Side-chain swaps in a minibinder against an Escherichia Ccm domain-containing protein

The target, a Ccm domain-containing protein from an unclassified Escherichia: MENRNSANETGTDSTVIASDVVFDGNINSNKQIYIYGCVNGNVIAKDGLVKIMRNGVVEGNITSRELIVDGNIKGHCQSDSVDIYENGRLDGTLVYISLSIKKGGVFTGKAEVLTQAPVKQKIVELKSESVTVVPEKCASREKR

The starting minibinder, 66 residues long: SNLEEIARNYFEFFISYLRRMKKEDPEITEEVFQELKDRFQKFMREVGLNPDDLPWDEEIQKILNQ

Predicted structure:
Amino acid sequence: MENRNSANETGTDSTVIASDVVFDGNINSNKQIYIYGCVNGNVIAKDGLVKIMRNGVVEGNITSRELIVDGNIKGHCQSDSVDIYENGRLDGTLVYISLSIKKGGVFTGKAEVLTQAPVKQKIVELKSESVTVVPEKCASREKR
Amino acid sequence: SNLEEIARNYFEFFISYLRRMKKEDPEITEEVFQELKDRFQKFMREVGLNPDDLPWDEEIQKILNQ
């Protein structure tokens, strides 16, 4: 039987920047990158995940398939899926296909969605905070 | 420069996205790609990046002809 699962276990090579580290330079990986410390430079996980942990900080450019922000980013981010967690802060530019911001998360700056959608929400953000959110209420929240 | 590297990262991400779009929708037209390119280049300029020294048309034609 040639299809053994052992090889898949060795494919979990992750890059971790520890909380006491200040790294100046570029990180390029095909896998997951977890940032607990500080990175000044580019963080690229072209087919993988970049996660900025709660006290992690990145100043620079981030490219990935998935980006999870639980710490602080200042710079330019491009990712298919972006999730900004409750403590996450992203200041700068954001290019995305799918974006989720949990209550408490903050994005400040300019964003562009890579879809061909006629984006009403872009107009709302320009009008700004006037229409924060979910439609008044008849919407999806009517349930328990 | 740092800005040129950032612009190239934006460009490569965009092209990768177009390639995935073509794979998912083989009938997608050049007009759609050109509209997406125009919007994305405008966004790049708005945020201070220079899209001009990148091979947009060359890469887009490669995708459309695959």

The site was mostly β-strand surface, and the binder laid two helices across it. Helix 1 ran past target N42, N61, H76 and Q78 toward R65 and D80, while helix 2 followed target K110 through Q116. Both reached the target's nonpolar V95 and L114. Every structure and outcome here was predicted computationally, and none was tested at the bench.

1. The first design combined the binder swaps N9->T and F13->H in helix 1. N9 had only skimmed the target, while F13 lay against target Q78, S79, D80, V95 and L114. The pair ranked far worse than the start. T9 made a backbone hydrogen bond with target Q78, but H13 reached only T63 and Q78. Losing the ring's contact with V95 and L114 was the likelier cause, though the swaps were not separated.

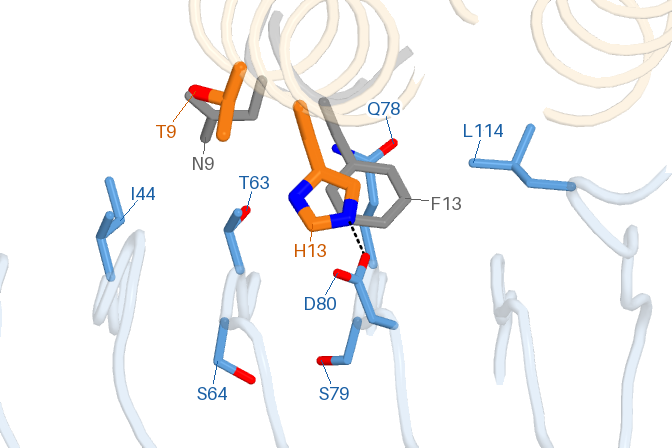
F13->H and N9->T near target T63, Q78, D80 and L114, with old side chains in gray, new ones in orange and target residues in blue. Here and below, any dashes link polar atoms that lie close in one sampled model; the text follows the consensus of the predictions, so the two can differ.

2. Y10->G and Q41->V were next made on the starting binder. Y10 had hydrogen-bonded to target H76 and T93 and leaned on Q78 and V95; Q41 had no lasting contact. This design ranked better and became the running best. G10 merely grazed target Q78, and V41 stayed out of the interface. The lost contacts do not explain a gain. Removing the tyrosine may have let helix 1 settle more comfortably, or valine may have acted within the binder.

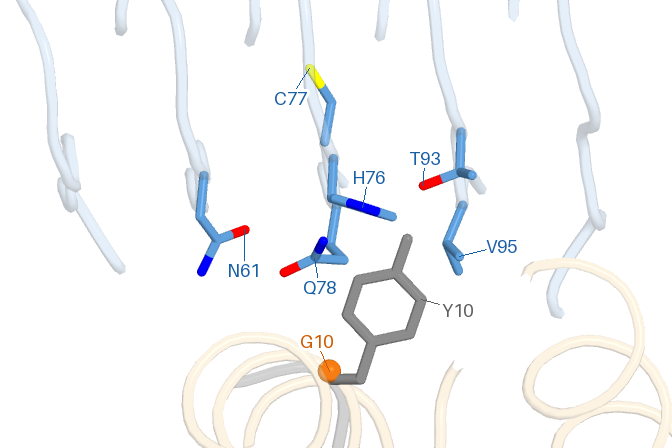
Y10->G beside target H76, Q78, T93 and V95.

3. With G10 and V41 carried forward, F13->T replaced a ring that now touched target T63, Q78, S79, V95 and L114. The swap was predicted to destabilize the complex greatly. T13 kept only target T63, and binder I6 lost target H76. As a lone swap, it showed that F13 itself mattered, probably because the ring spanned a distance that threonine could not.

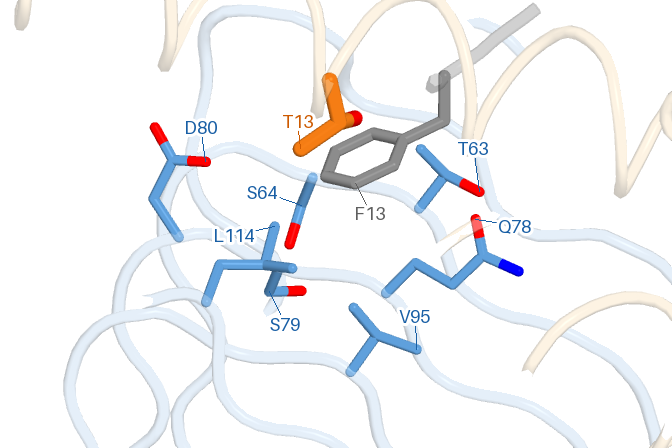
F13->T among target T63, Q78, S79, V95 and L114.

4. F13->H was paired with F43->N. Both phenylalanines had touched target V95, with F13 also reaching L114 and F43 lying along K110, A111 and E112. The design ranked far worse. The binder could not be placed reliably, so there were no new contacts to read. Presumably, making both positions polar removed too much of the nonpolar contact that located the helices.

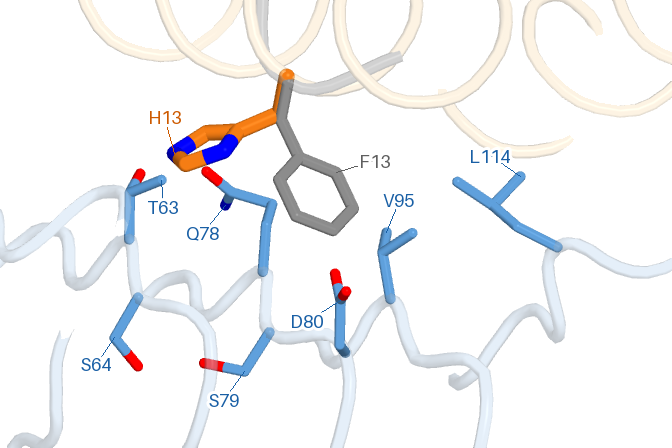
F13->H, with the variant laid onto the earlier design's pose, near target Q78, S79, V95 and L114.

5. V47->I added a carbon to a helix 2 side chain that rested against target T93 and K110. It was predicted to be harmless, ranking about level with the running best, and was not kept. I47 met the same residues, suggesting that there was room for a slightly larger aliphatic group.

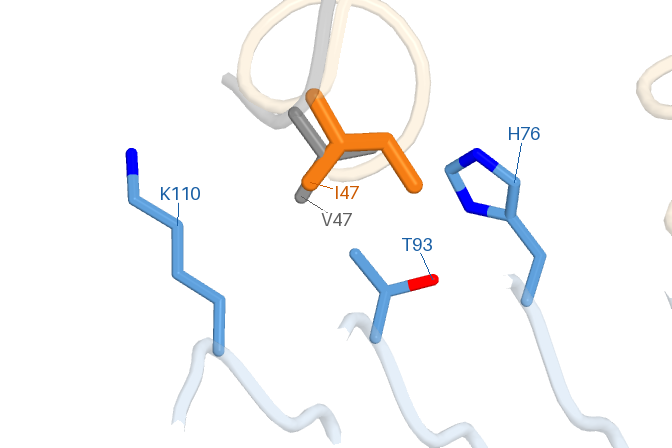
V47->I beside target H76, T93 and K110.

6. F14->T and F43->Y changed one ring on each helix. F14 had touched target L114, and F43 had covered V95 and K110 through E112. Together the swaps were predicted to be very harmful. Y43 kept those neighbors and added a hydrogen bond to the backbone of target L94, while T14 hardly reached L114. The cost may have come from lost packing at position 14, from burying a hydroxyl at 43, or from both.

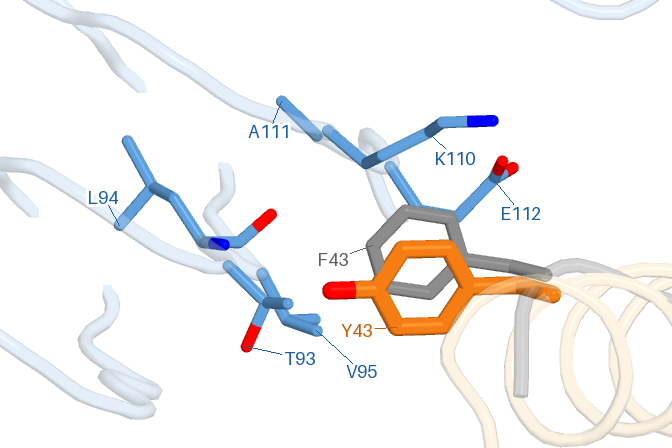
F43->Y against target L94, V95, K110, A111 and E112.

7. N9->S and L36->M altered residues that sat against target N61 and T115, respectively. The combination was predicted to stabilize the complex and became the running best. S9 only brushed target N61, T63 and Q78, M36 reached Q116 as well as T115, and binder F13 left target T63. A smaller residue may have eased the fit of helix 1, or flexible methionine may have followed the target loop better; neither was tested alone.

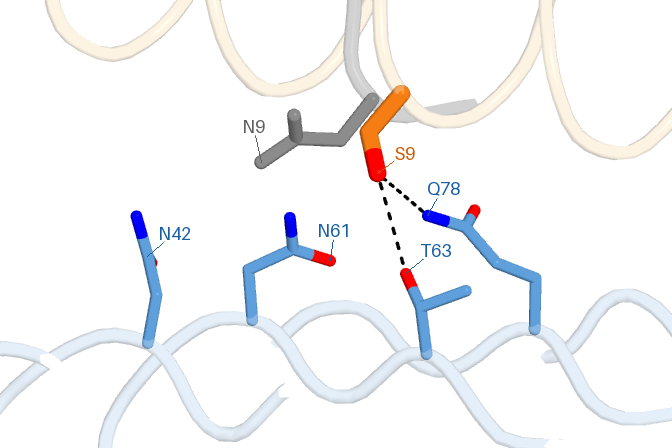
N9->S near target N42, N61, T63 and Q78.

8. The binder, now also carrying S9 and M36, received F13->K and E35->D. F13 had bridged target Q78, S79 and D80 to V95 and L114, whereas E35 only grazed Q116. This ranked far worse. K13 formed a salt bridge with target D80 and a hydrogen bond to the backbone of S64, but left V95 and L114; D35 had no stable partner. The new polar bonds apparently could not replace the ring's nonpolar contacts.

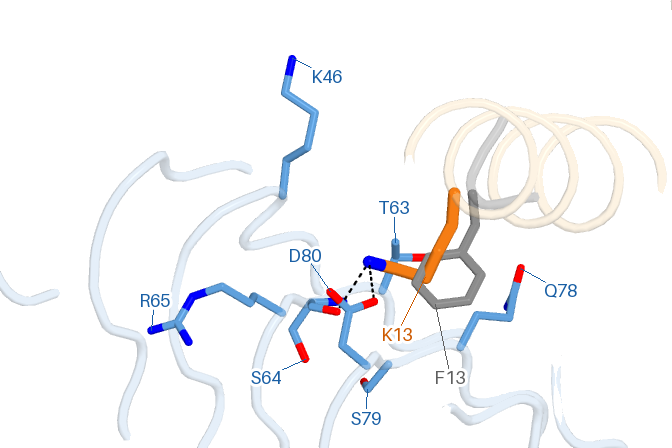
F13->K near target S64, Q78, S79 and D80.

9. F14->M and R39->M put a methionine in each helix. F14 had touched target L114, while R39 made a salt bridge with E112, hydrogen-bonded to the backbone of V113 and T115, and lay against P118. The swaps were predicted to be harmful. M14 still reached target L114, but M39 scarcely met E112, and binder M36 lost target T115. The arginine seemed the greater loss, since methionine offers neither its charge nor its hydrogen-bond donors.

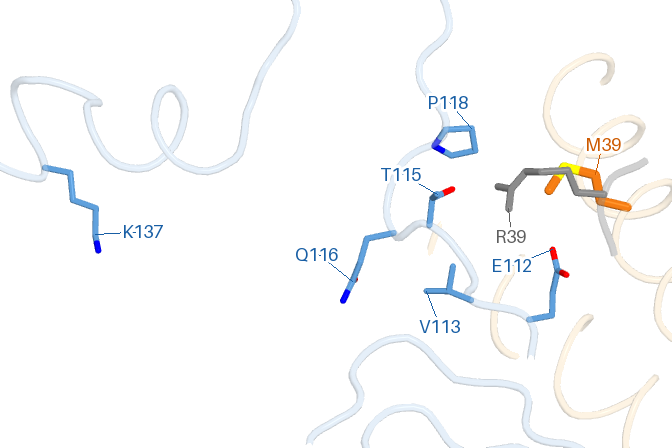
R39->M beside target E112, V113, T115 and P118.

10. E35->N came with V47->D. E35 had been at the fringe of target Q116, and V47 against T93 and K110. The design ranked worse than the running best. N35 found no regular partner, while D47 hydrogen-bonded to target H76 and T93 but gave up K110. Stripping water from a carboxylate may have cost more than those bonds returned.

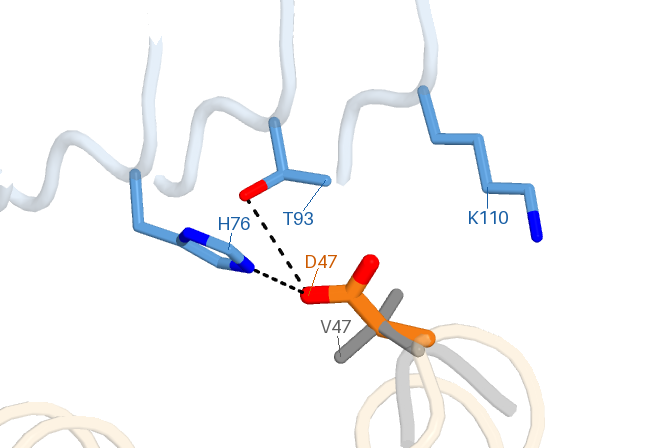
V47->D near target H76, T93 and K110.

11. E35->S, made alone, shortened the glutamate that lightly touched target Q116. The ranking was essentially unchanged, and the running best stood. S35 made no lasting contact, which suggested that the glutamate contributed little to the interface.

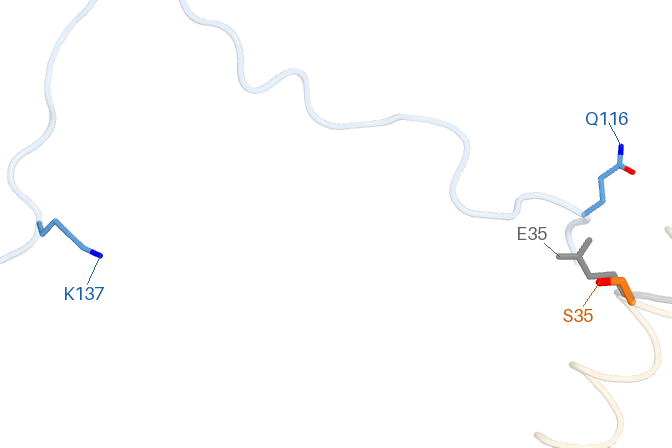
E35->S with target Q116 and K137.

12. R20->N and V32->P were tried together. R20 had formed a salt bridge with target D80, close to the like-charged R65, and V32 had rested on target Q116. The pair was predicted to destabilize the complex. N20 no longer engaged the target, and P32 only skimmed Q116. The lost salt bridge could account for this, as could a helix disturbed by proline, which lacks a backbone NH.

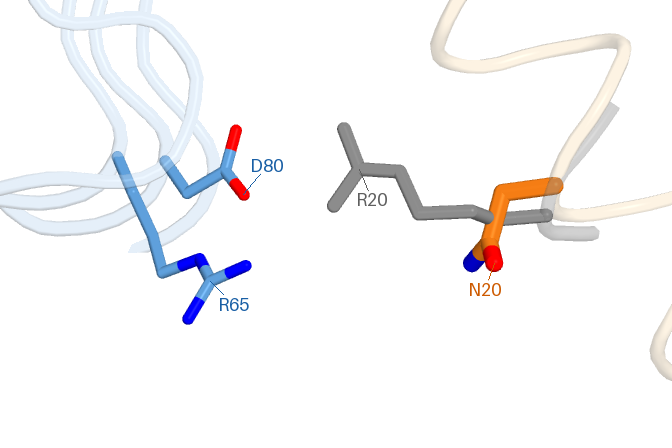
R20->N beside target R65 and D80.

13. F13->R and R20->E replaced both the ring over target V95 and L114 and the arginine paired with target D80. The result ranked far worse. R13 took over the D80 salt bridge and hydrogen-bonded to the backbone of target K46 and S64, while E20 had no steady partner. Like lysine before it, arginine at 13 turned toward polar groups, probably leaving the nonpolar patch poorly covered.

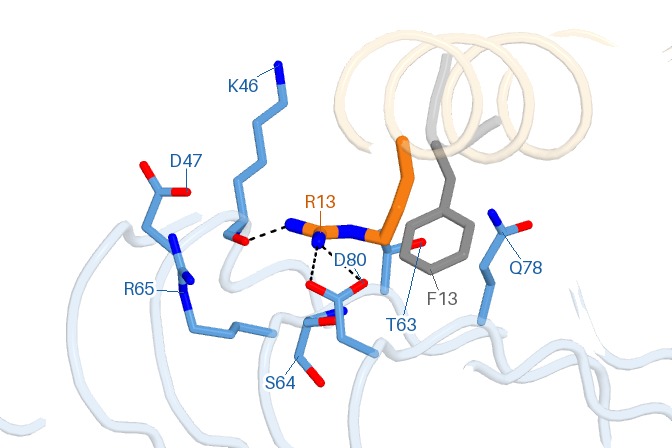
F13->R near target K46, S64, R65 and D80.

14. R20->E and E35->K reversed two charges, one paired with target D80 and the other at the edge of target Q116. This was predicted to be harmful. Neither new side chain held a contact with the target. Since position 35 had tolerated serine, the likelier cause was exchanging D80's salt-bridge partner for a like charge; nearby target R65 did not take up the glutamate.

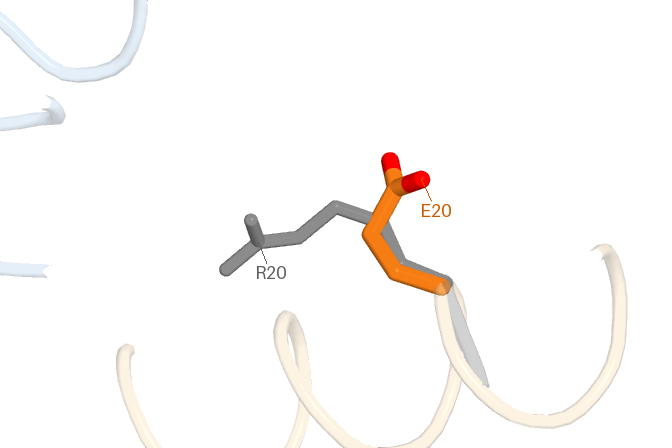
R20->E, with the old binder laid onto the new pose and no target residue close enough to be drawn.

15. F13->L was combined with M36->Y. F13 had stretched from target Q78, S79 and D80 to V95 and L114, and M36 had lain along T115 and Q116. The design ranked far worse. L13 retained only target Q78 and S79. Y36 shifted to target Q116 and P118, while binder M21 and V32 lost Q116 and R39 lost its bond to the T115 backbone. Leucine seemed too short, and tyrosine may have crowded its neighbors off the loop.

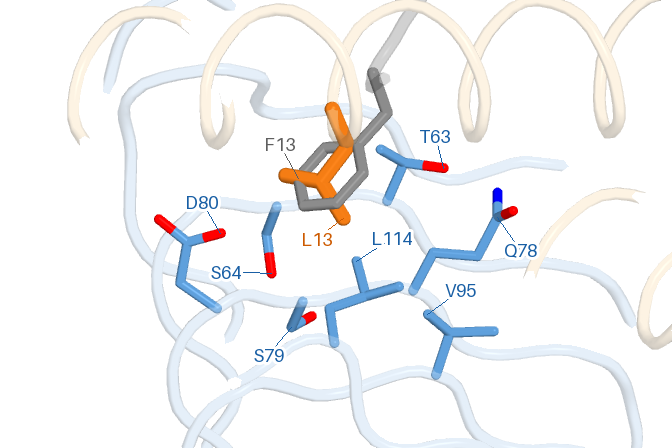
F13->L among target Q78, S79, D80, V95 and L114.

16. F13->L appeared again, now with E46->K. F13 had the same contacts as before, and E46 had only brushed target K110. This design ranked worse. L13 again missed target V95 and L114, while K46 lay against the like-charged K110 and binder V47 lost that residue. Although neither leucine design isolated the swap, both suggested that being nonpolar was not enough at position 13 without the reach of a ring.

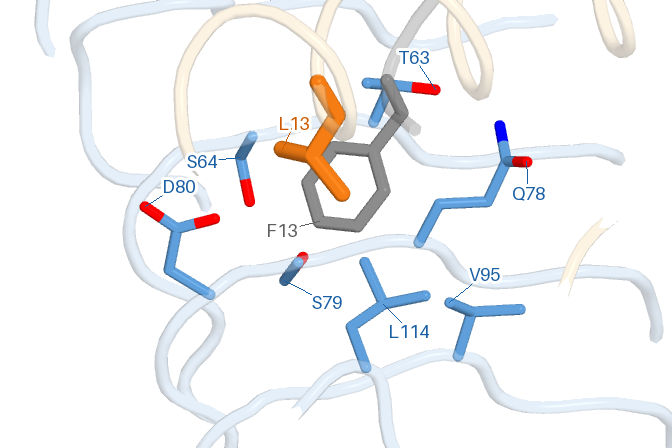
F13->L beside target T63, Q78, S79, V95 and L114.

17. V47->I was repeated on the binder containing S9 and M36, where valine still touched target T93 and K110. This time it was predicted to be helpful, and it became the running best. I47 kept the same partners; elsewhere, binder S9 gained a backbone hydrogen bond with target Q78, and R39 lost its bond to the backbone of target T115. The extra bulk may have subtly reseated the binder, although the contacts do not clearly explain the difference from design 5.

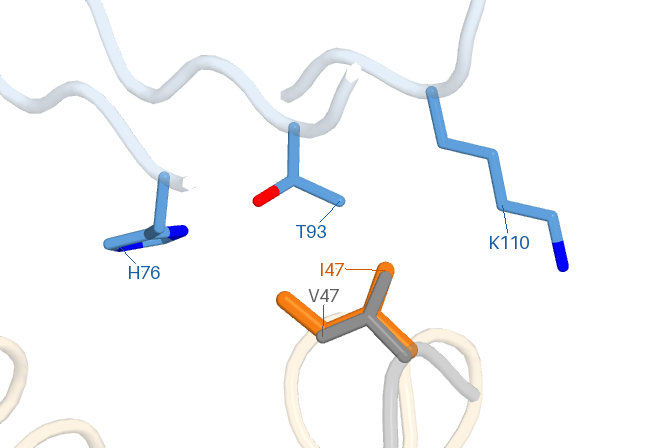
V47->I against target H76, T93 and K110.

18. With I47 in place, E12->L and R39->V replaced two charged residues. E12 had just reached target K46, and R39 had held its salt bridge with target E112. The swaps were predicted to be strongly destabilizing. L12 made no lasting contact, V39 touched target E112 without being able to pair with its charge, and binder S9 traded its backbone bond with target Q78 for a hydrogen bond to N61. As in design 9, losing the arginine was the more plausible cause.

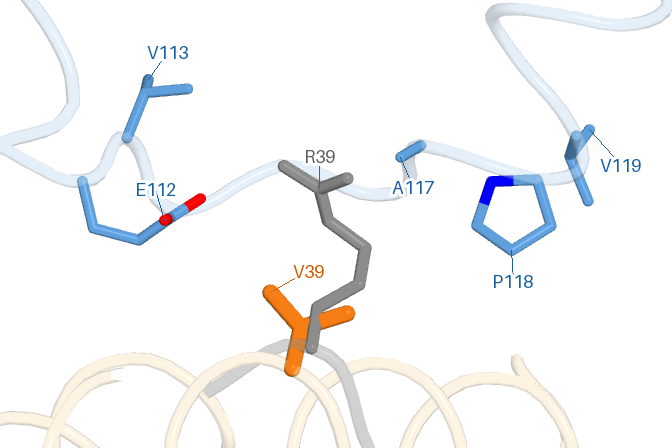
R39->V near target E112, V113 and P118.

The best overall was design 17, carrying N9->S, Y10->G, L36->M, Q41->V and V47->I. It ranked far better than the start, and its interface was predicted with confidence.

Its sequence: SNLEEIARSGFEFFISYLRRMKKEDPEITEEVFQEMKDRFVKFMREIGLNPDDLPWDEEIQKILNQ

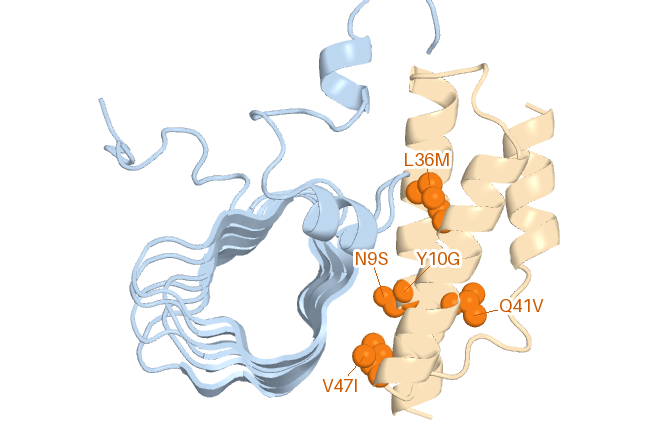
The whole final complex, with the target in pale blue, the binder in pale orange and side chains that differ from the start as orange spheres.

The predictions favored a binder that covered target V95 and L114 with aromatic side chains. The clearest case was binder F13, since every design that replaced it ranked worse or far worse. Binder F14 and F43 belonged to the same cluster but were changed only alongside other swaps, and Y17 and F40 touched it without being tested. Around this core, the favored designs kept arginines at binder positions 20 and 39 to pair with target D80 and E112. They had an aliphatic residue at 47, preferably isoleucine in the final setting, against target T93 and K110. Small residues at 9 and 10 and methionine at 36, along target T115 and Q116, arrived in helpful pairs, while position 35 seemed to matter little.

The predictions argued against shorter or charged residues at binder position 13 and against giving up either arginine. Less certainly, they disfavored aspartate at 47, proline at 32 and tyrosine at 36 or 43. New hydrogen bonds and salt bridges repeatedly failed to rescue designs that had lost the contact of F13 or F14 with the target's nonpolar patch.